Q: The target is a NIPSNAP domain-containing protein from Bacillales, with this sequence: MLYELRIYDVHSGKMKAIQDRFKDHVIPLFMNHGMKVLRFWEDADEANNRLYYLVEHADMQTRNLNYDRFRNDPEWIEVKRISELEGPIVYKQESVFLKNTDFFDNI

The starting binder is a nanobody, numbered sequentially along its chain: QWQLVESGGGLVQAGGSLRLSCTASGFTGSPNFFGWYRQTAGNEREWVAFILRDGNTAYADSVKGRFTISRDNAKNTVYLQMNSLKPEDTAVYYCAARQSGSYPYSWGQGTPVTVSS

This is the structural model for those sequences.
């Protein structure tokens, strides 16, 4: 299993907008494209205005295929366009790719 | 999960109109999201339109200006008014519904639409 921790730096005042977009659209769209979201967090220091989420993938090749299919999904493209009519929501995205350790029973 | 029943499909000549309906049951309240999707043999389901509980709508480019999605929250029903139908609109049309978060789509059984030239 490959895990991807995605880190979004969110524009001021847009934290509700990004969470609504995930809740209403992106989580189900990810599932339709074979990407299982395990958990979301906000940064505990609210001044950082960051959203973290963990995605499970079979491997890197599967991740790249599935994410590319998602990026090109016309439903997602229109959701993004509509949700960003008043400007972008996220100004920086990072990914950290992780594998399980053997010493602990995880996810 | 929502139970979904589609109706209104059939055979129509090119340029004609059909109105599809889909009624959701199984929970109190109304779904946050209704969507219409369509599928031809050998292809993946393609998104057509969606409508949110607050009335916000979106359409695929191939149907913009010809199809109108609407909903009646009191009846838990979504509609697809399909005008100026073309042979390329021939497909099985599926209704989808969901609340939010990690819940999967609930799907109807599909209603066939055939547009003849």

A: All structures and binding outcomes here are computed predictions, with no measurements behind them.

Q: The first design changes the binder's leucine 52 to asparagine and proline 104 to arginine. Is it better, worse or a tie?

A: Far worse, by prediction. In the starting design, Leu52 in CDR2 rests against target His25, and Pro104 in CDR3 grazes target Met31. With both replaced by polar residues, no reliable bound arrangement emerges, and either mutation could be responsible. The starting design remains the baseline.

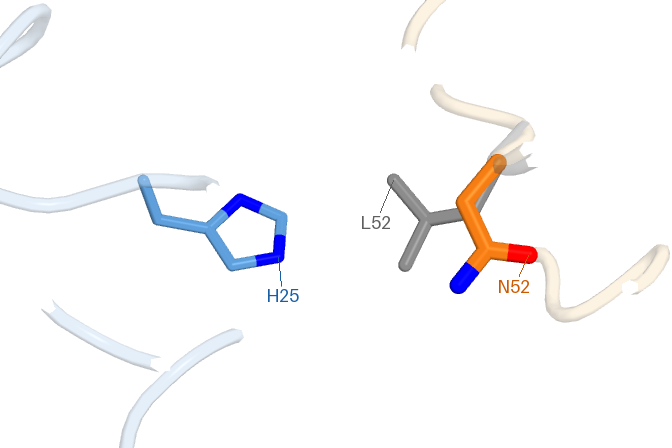
Leucine 52 to asparagine, overlaid on the earlier pose near target His25, with the old side chain gray, the new one orange and target residues blue. Each close-up shows one of several predicted models, with close polar atoms joined by dashes; the text counts only contacts that most of the models share.

Q: With tyrosine 103 to lysine and proline 104 to tyrosine, would the binder hold the target more firmly?

A: Yes, it is predicted to. These CDR3 positions start out only brushing target Pro28 and Met31. Now Lys103 lies against target Ile27 and Met31, and Tyr104 also meets Met31, although binder Ser100 loses its contact with target Lys23. Lysine's hydrocarbon stem and tyrosine's ring plausibly cover this nonpolar patch better. Both mutations enter the baseline.

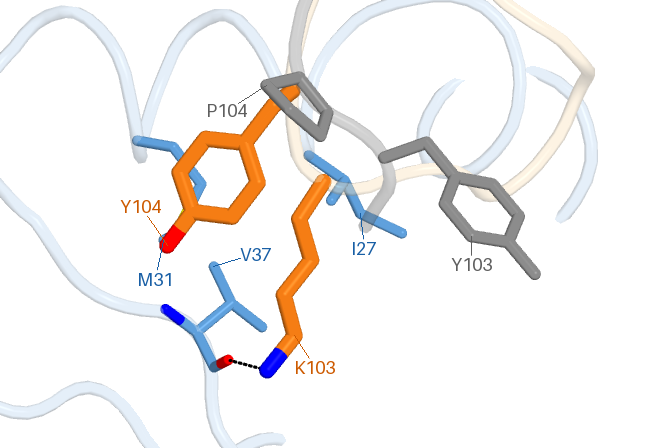
Tyrosine 103 to lysine and proline 104 to tyrosine, with target Ile27, Met31 and Val37.

Q: Can asparagine 32 to leucine, in the binder's CDR1, be regarded as beneficial?

A: Yes, the predicted gain is large. Binder Asn32 hydrogen-bonds to target Asp24, whereas leucine nestles against that residue. Contacts also appear elsewhere: binder Phe50 with target Glu78, binder Asn56 with target Ile82, and binder Tyr105 with the target's own Asn32. Leucine may let the whole binding face settle more closely, outweighing the lost hydrogen bond. This becomes the baseline.

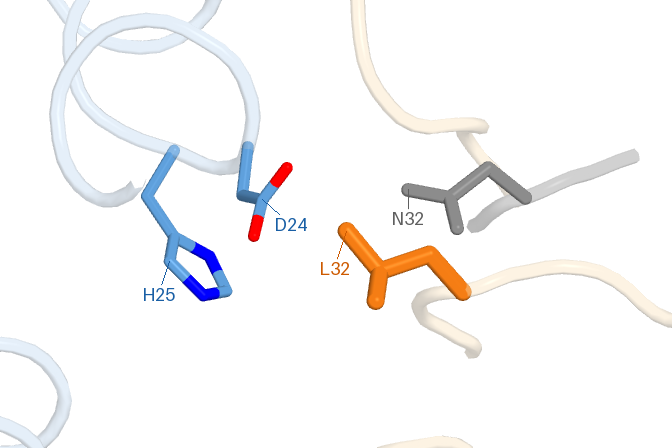
Asparagine 32 to leucine, with target Asp24 and His25.

Q: Does arginine 98 to glutamine make the binder less effective?

A: Yes, much less in the prediction. Arg98 in CDR3 hydrogen-bonds to the target's Asp24 backbone and to His25, lies along His25 and Pro28, and forms a salt bridge with Glu75. The glutamine design has no dependable placement. Being shorter and neutral, glutamine probably cannot span these partners, and it cannot form the salt bridge.

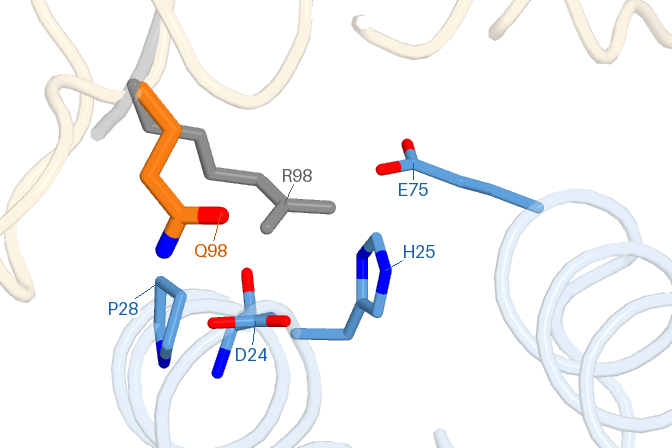
Arginine 98 to glutamine, overlaid on the earlier pose with target Asp24, His25, Pro28 and Glu75.

Q: How would you tag leucine 32 to isoleucine: better, worse or tie?

A: Worse, by a wide computed margin. Where Leu32 sits against target Asp24, isoleucine only skims Lys23 and Asp24, and binder Tyr105 loses target Asn32. The two side chains are equal in size, so shape is the likely cause: isoleucine branches closer to the backbone.

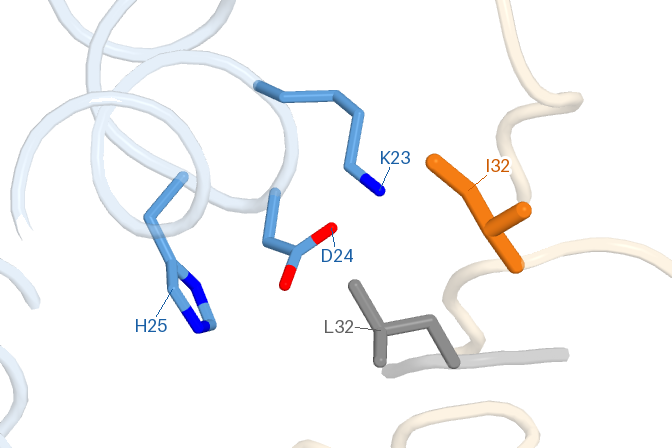
Leucine 32 to isoleucine, with target Lys23, Asp24 and His25.

Q: Would leucine 32 to lysine with leucine 52 to arginine give a firmer hold?

A: No, a far weaker one is expected. The leucines contact target Asp24 and His25 respectively, and no convincing complex forms with their replacements. Positive charges might seem suited to a site with acidic residues, but long, charged side chains may fit poorly where the leucines sit.

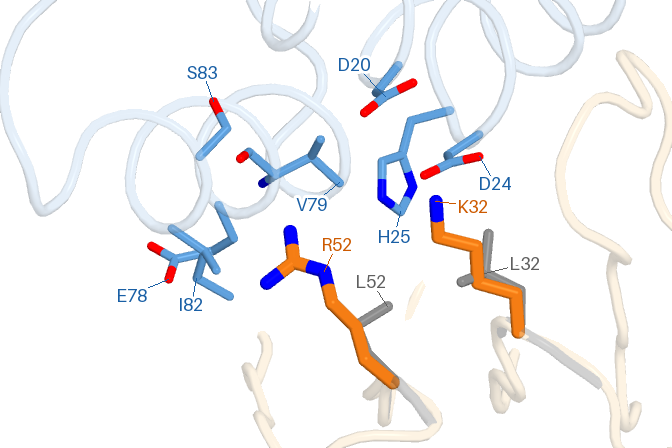
Leucine 32 to lysine and leucine 52 to arginine, overlaid on the earlier pose with target residues including Asp24, His25 and Glu78.

Q: Is leucine 52 to serine beneficial for engaging the target?

A: No, it is predicted to be highly detrimental. The binder no longer finds a well-defined position. Small, polar serine probably cannot replace the surface that leucine offers to the ring of target His25. As a lone mutation, it shows that position 52 matters in itself.

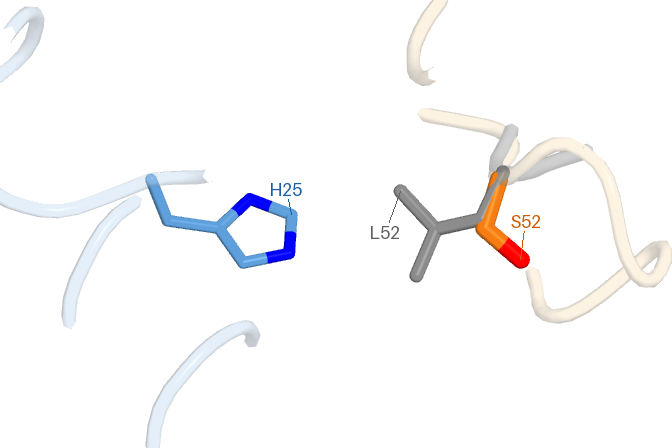
Leucine 52 to serine, overlaid on the earlier pose with target His25.

Q: Do asparagine 56 to proline and tyrosine 105 to histidine render the binder less effective?

A: Yes, modelled binding falls sharply. Asn56 in CDR2 leans on target Ile82, which proline hardly reaches. Tyr105 in CDR3 contacts target Pro28, Asn32 and Glu75 and hydrogen-bonds to Glu75, while histidine keeps only a glancing contact with Glu75. The smaller ring seems too short, and proline may also constrain its loop.

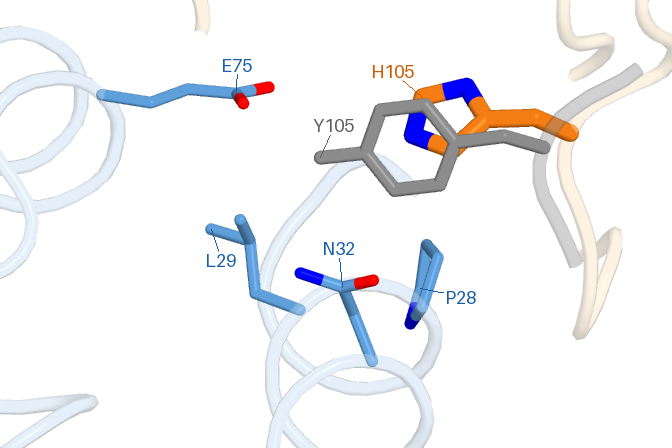
Tyrosine 105 to histidine, with target Pro28, Leu29, Asn32 and Glu75.

Q: Is lysine 103 to tyrosine with tyrosine 104 to glycine better, worse or a tie?

A: Much worse, as computed. In the current baseline, Lys103 contacts target Ile27. Tyrosine keeps that and adds target Met31 and a hydrogen bond to the Val37 backbone, but Gly104 has no stable contact to replace Tyr104's with Met31. Elsewhere, binder Phe50 trades target Glu78 and Ile82 for His25, binder Asn56 loses Ile82, and binder Arg98 gains contact with Asp24. The losses apparently outweigh the gains.

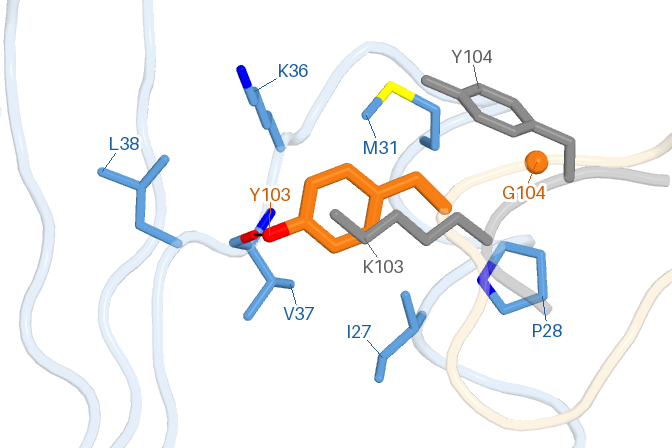
Lysine 103 to tyrosine and tyrosine 104 to glycine, with target residues including Ile27, Met31 and Val37.

Q: Would the binder grip more firmly with serine 102 to leucine and tyrosine 105 to histidine?

A: No, the predicted grip is far weaker. Ser102 in CDR3 lightly touches target Lys23, Ile27 and Pro28, and the new design cannot be placed with confidence. Leucine may crowd that spot, or the loss of Tyr105 and its hydrogen bond to target Glu75 may be enough.

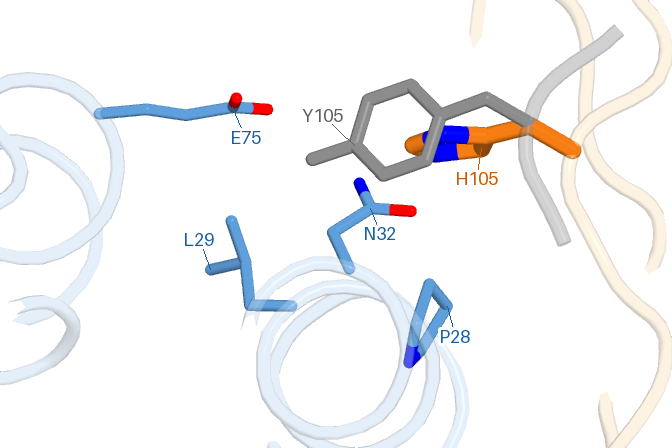
Tyrosine 105 to histidine, near target Pro28, Leu29, Asn32 and Glu75.

Q: Can leucine 52 to serine together with tyrosine 105 to histidine be called beneficial?

A: No, the pair is computed to be very harmful. It replaces side chains that meet target His25, Pro28, Asn32 and Glu75, and no trustworthy complex results. Serine 52 is already very costly alone, so this says little about histidine's share.

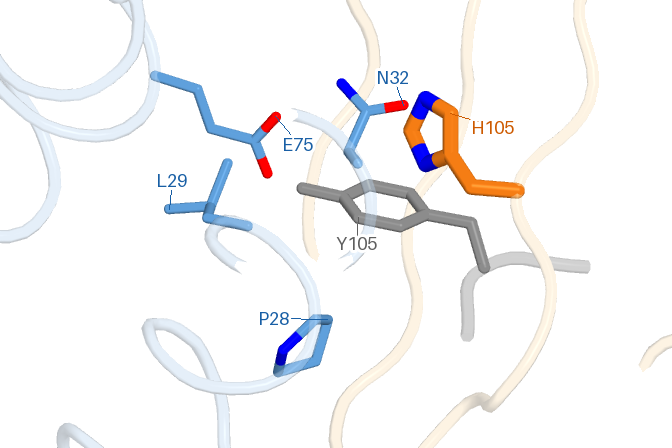
Tyrosine 105 to histidine, beside target Pro28, Leu29, Asn32 and Glu75.

Q: Does asparagine 56 to leucine leave the binder less effective?

A: Yes, predicted binding is weaker. Leucine contacts target Ile82 just as asparagine does. Elsewhere, binder Phe50 exchanges target Glu78 and Ile82 for His25, binder Tyr105 loses target Asn32, and binder Lys103 gains Met31. A nonpolar partner for Ile82 looks sensible locally, but it seems to shift the wider fit unfavorably.

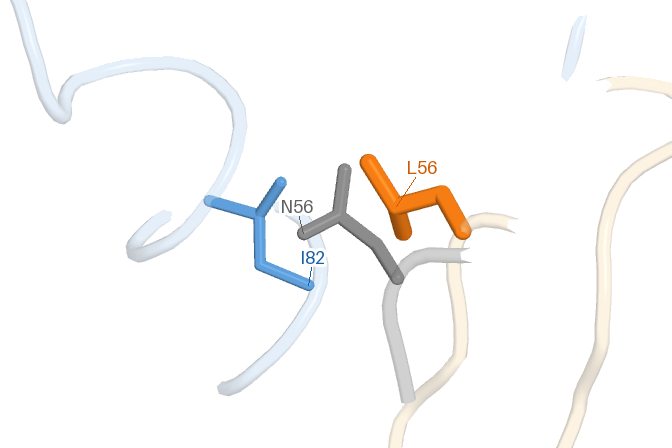
Asparagine 56 to leucine, with target Ile82.

Q: Better, worse or tie for asparagine 56 to tryptophan with tyrosine 105 to asparagine?

A: Far worse in the prediction, with no clear binding arrangement. Tryptophan may be too bulky beside target Ile82, while asparagine is probably too short to reach across target Pro28, Asn32 and Glu75 as Tyr105 does. The two effects cannot be separated.

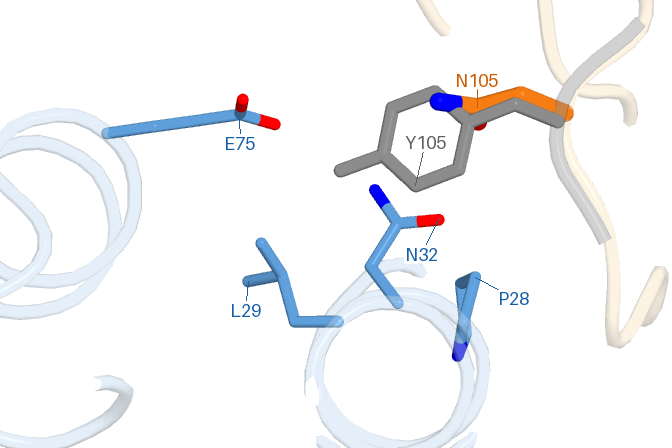
Tyrosine 105 to asparagine, overlaid on the earlier pose with target Pro28, Leu29, Asn32 and Glu75.

Q: Would alanine 58 to aspartate and glycine 101 to glutamine tighten the hold?

A: No, they are expected to loosen it greatly. Ala58 in CDR2 sits against target Glu78, and Gly101 in CDR3 shares a backbone-to-backbone hydrogen bond with target Lys23. The new design's placement is uncertain. Aspartate could repel Glu78, and glutamine could disturb a loop shape that glycine permits.

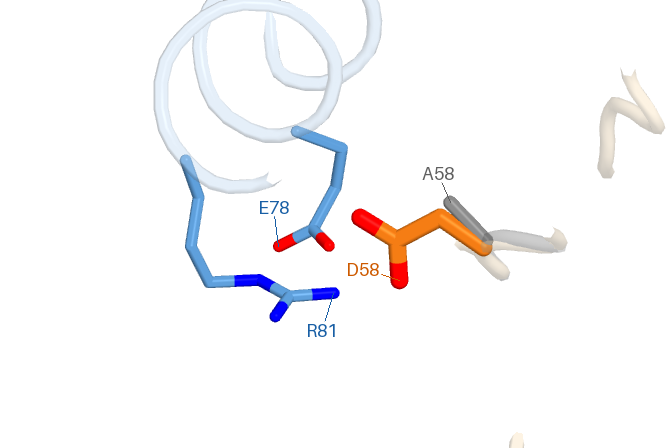
Alanine 58 to aspartate, overlaid on the earlier pose with target Glu78 and Arg81.

Q: Is there a benefit from asparagine 56 to leucine with arginine 98 to glutamate?

A: No, the predicted harm is large, and no reliable complex is found. Glutamate puts a negative charge where Arg98 pairs with target Glu75. Leucine 56 alone, beside target Ile82, does less damage, so the charge reversal likely accounts for the further drop.

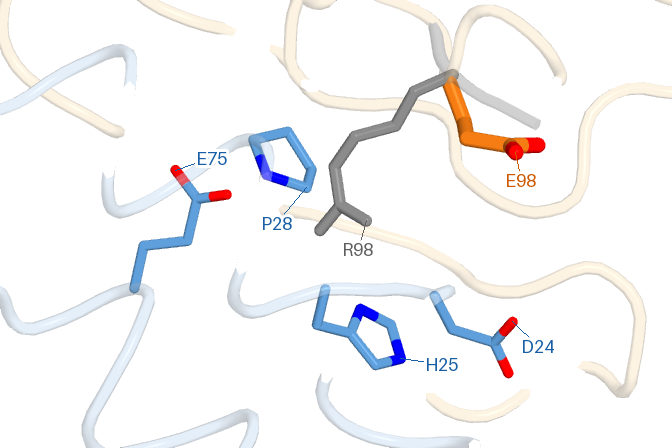
Arginine 98 to glutamate, overlaid on the earlier pose with target Asp24, His25, Pro28 and Glu75.

Q: Does arginine 98 to threonine reduce the binder's effectiveness?

A: Yes, severely, according to the prediction. The binder has no settled position on the target. Threonine can form hydrogen bonds, but it lacks arginine's charge and presumably the reach to link target Asp24, His25 and Glu75.

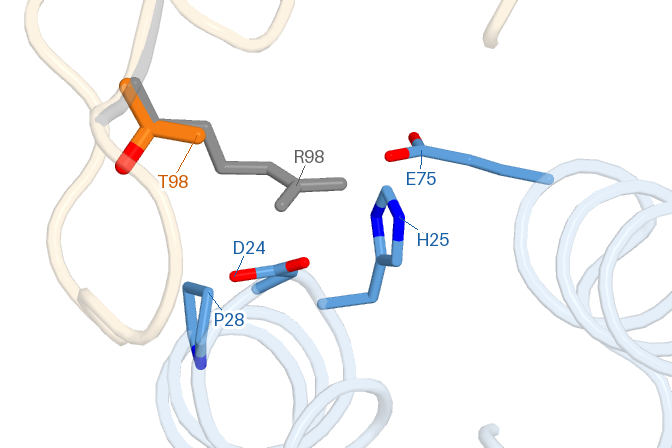
Arginine 98 to threonine, overlaid on the earlier pose with target Asp24, His25, Pro28 and Glu75.

Q: Which tag fits leucine 52 to phenylalanine with arginine 98 to isoleucine: better, worse or tie?

A: Worse, with a large computed loss. Both original residues contact target His25, and the new design yields no credible bound structure. Isoleucine cannot supply arginine's side-chain hydrogen bonds or salt bridge, which may suffice as an explanation. Whether phenylalanine alone would fit remains open.

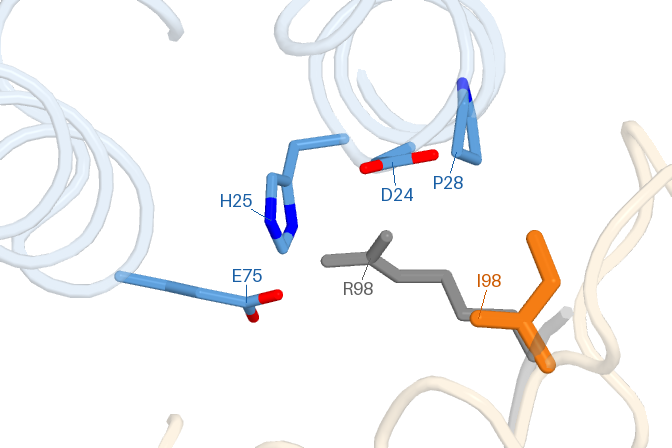
Arginine 98 to isoleucine, overlaid on the earlier pose with target Asp24, His25, Pro28 and Glu75.

Q: With only lysine 103 to tyrosine, would the binder hold on more firmly?

A: No, less firmly, as modelled. Tyrosine keeps lysine's contact with target Ile27, adds Met31, Lys36 and Val37, and hydrogen-bonds to the Val37 backbone. Yet binder Phe50 swaps target Glu78 and Ile82 for His25, and binder Asn56 loses Ile82. The CDR3 gains seem to come at CDR2's expense. The drop is smaller than when glycine 104 accompanies this mutation, suggesting that Tyr104 contributes.

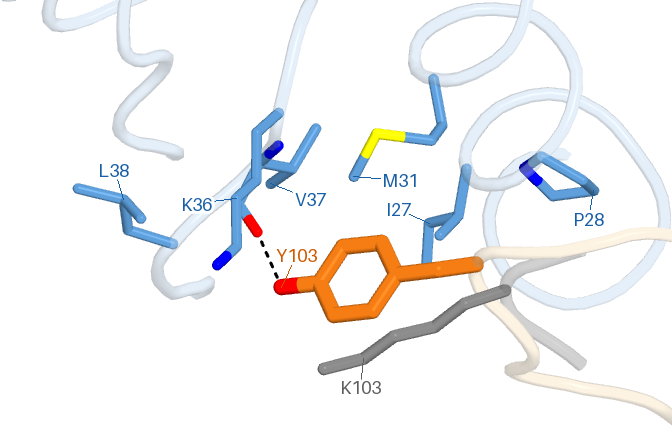
Lysine 103 to tyrosine, with target residues including Ile27, Met31, Lys36 and Val37.

Q: Can arginine 98 to isoleucine with serine 100 to threonine be regarded as beneficial?

A: No, it is predicted to be strongly detrimental. Baseline Ser100 in CDR3 hydrogen-bonds to target Asp24, and threonine retains a hydroxyl, yet no dependable complex emerges. Losing Arg98's bonds to target Asp24, His25 and Glu75 is the likelier cause, though threonine is not examined alone.

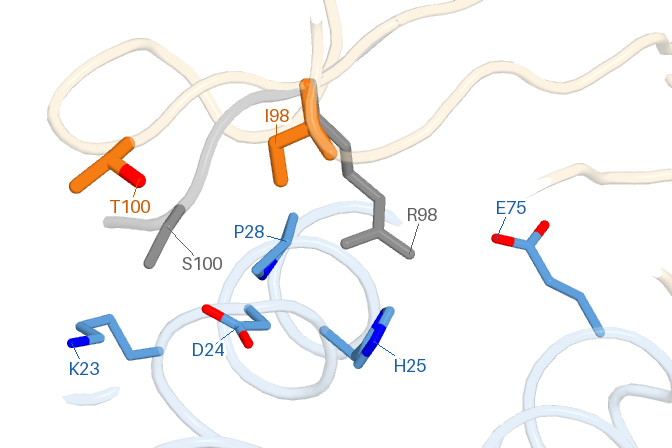
Arginine 98 to isoleucine and serine 100 to threonine, overlaid on the earlier pose with target Lys23, Asp24, His25, Pro28 and Glu75.

Q: Which design is best overall?

A: The one carrying asparagine 32 to leucine, tyrosine 103 to lysine and proline 104 to tyrosine. It is predicted to bind far better than the start, with a confidently modelled interface. Its sequence is: QWQLVESGGGLVQAGGSLRLSCTASGFTGSPLFFGWYRQTAGNEREWVAFILRDGNTAYADSVKGRFTISRDNAKNTVYLQMNSLKPEDTAVYYCAARQSGSKYYSWGQGTPVTVSS

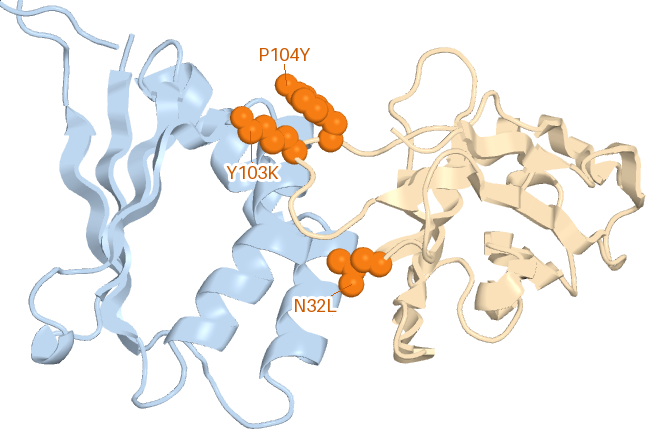
The whole final complex, with the target pale blue, the binder pale orange and side chains that differ from the start as orange spheres.

Q: What does this target want from a binder?

A: The predictions favor a binder that spans two helical stretches of the target, Lys23 to Asn32 and Pro74 to Ile82. Binder Arg98 links them with a long, positive side chain, and Tyr105 with a ring and hydroxyl. Every design replacing either fares far worse, although Tyr105 never changes alone.

Along the first stretch, the predictions favor leucines at binder positions 32 and 52, against target Asp24 and His25, and the Lys103 and Tyr104 pair over target Ile27 and Met31. Binder Ser100 and Gly101 add hydrogen bonds. Along the second, the binder's aromatic Phe33, Tyr37, Trp47 and Phe50 surround target Glu75, while its small Ala58 and Asn56 meet target Glu78 and Ile82.

The predictions argue against shortening or neutralizing the side chain at binder position 98, branching near the backbone at 32, and placing a small polar residue at 52. They also disfavor mutations that look attractive locally but draw binder Phe50 away from target Glu78 and Ile82.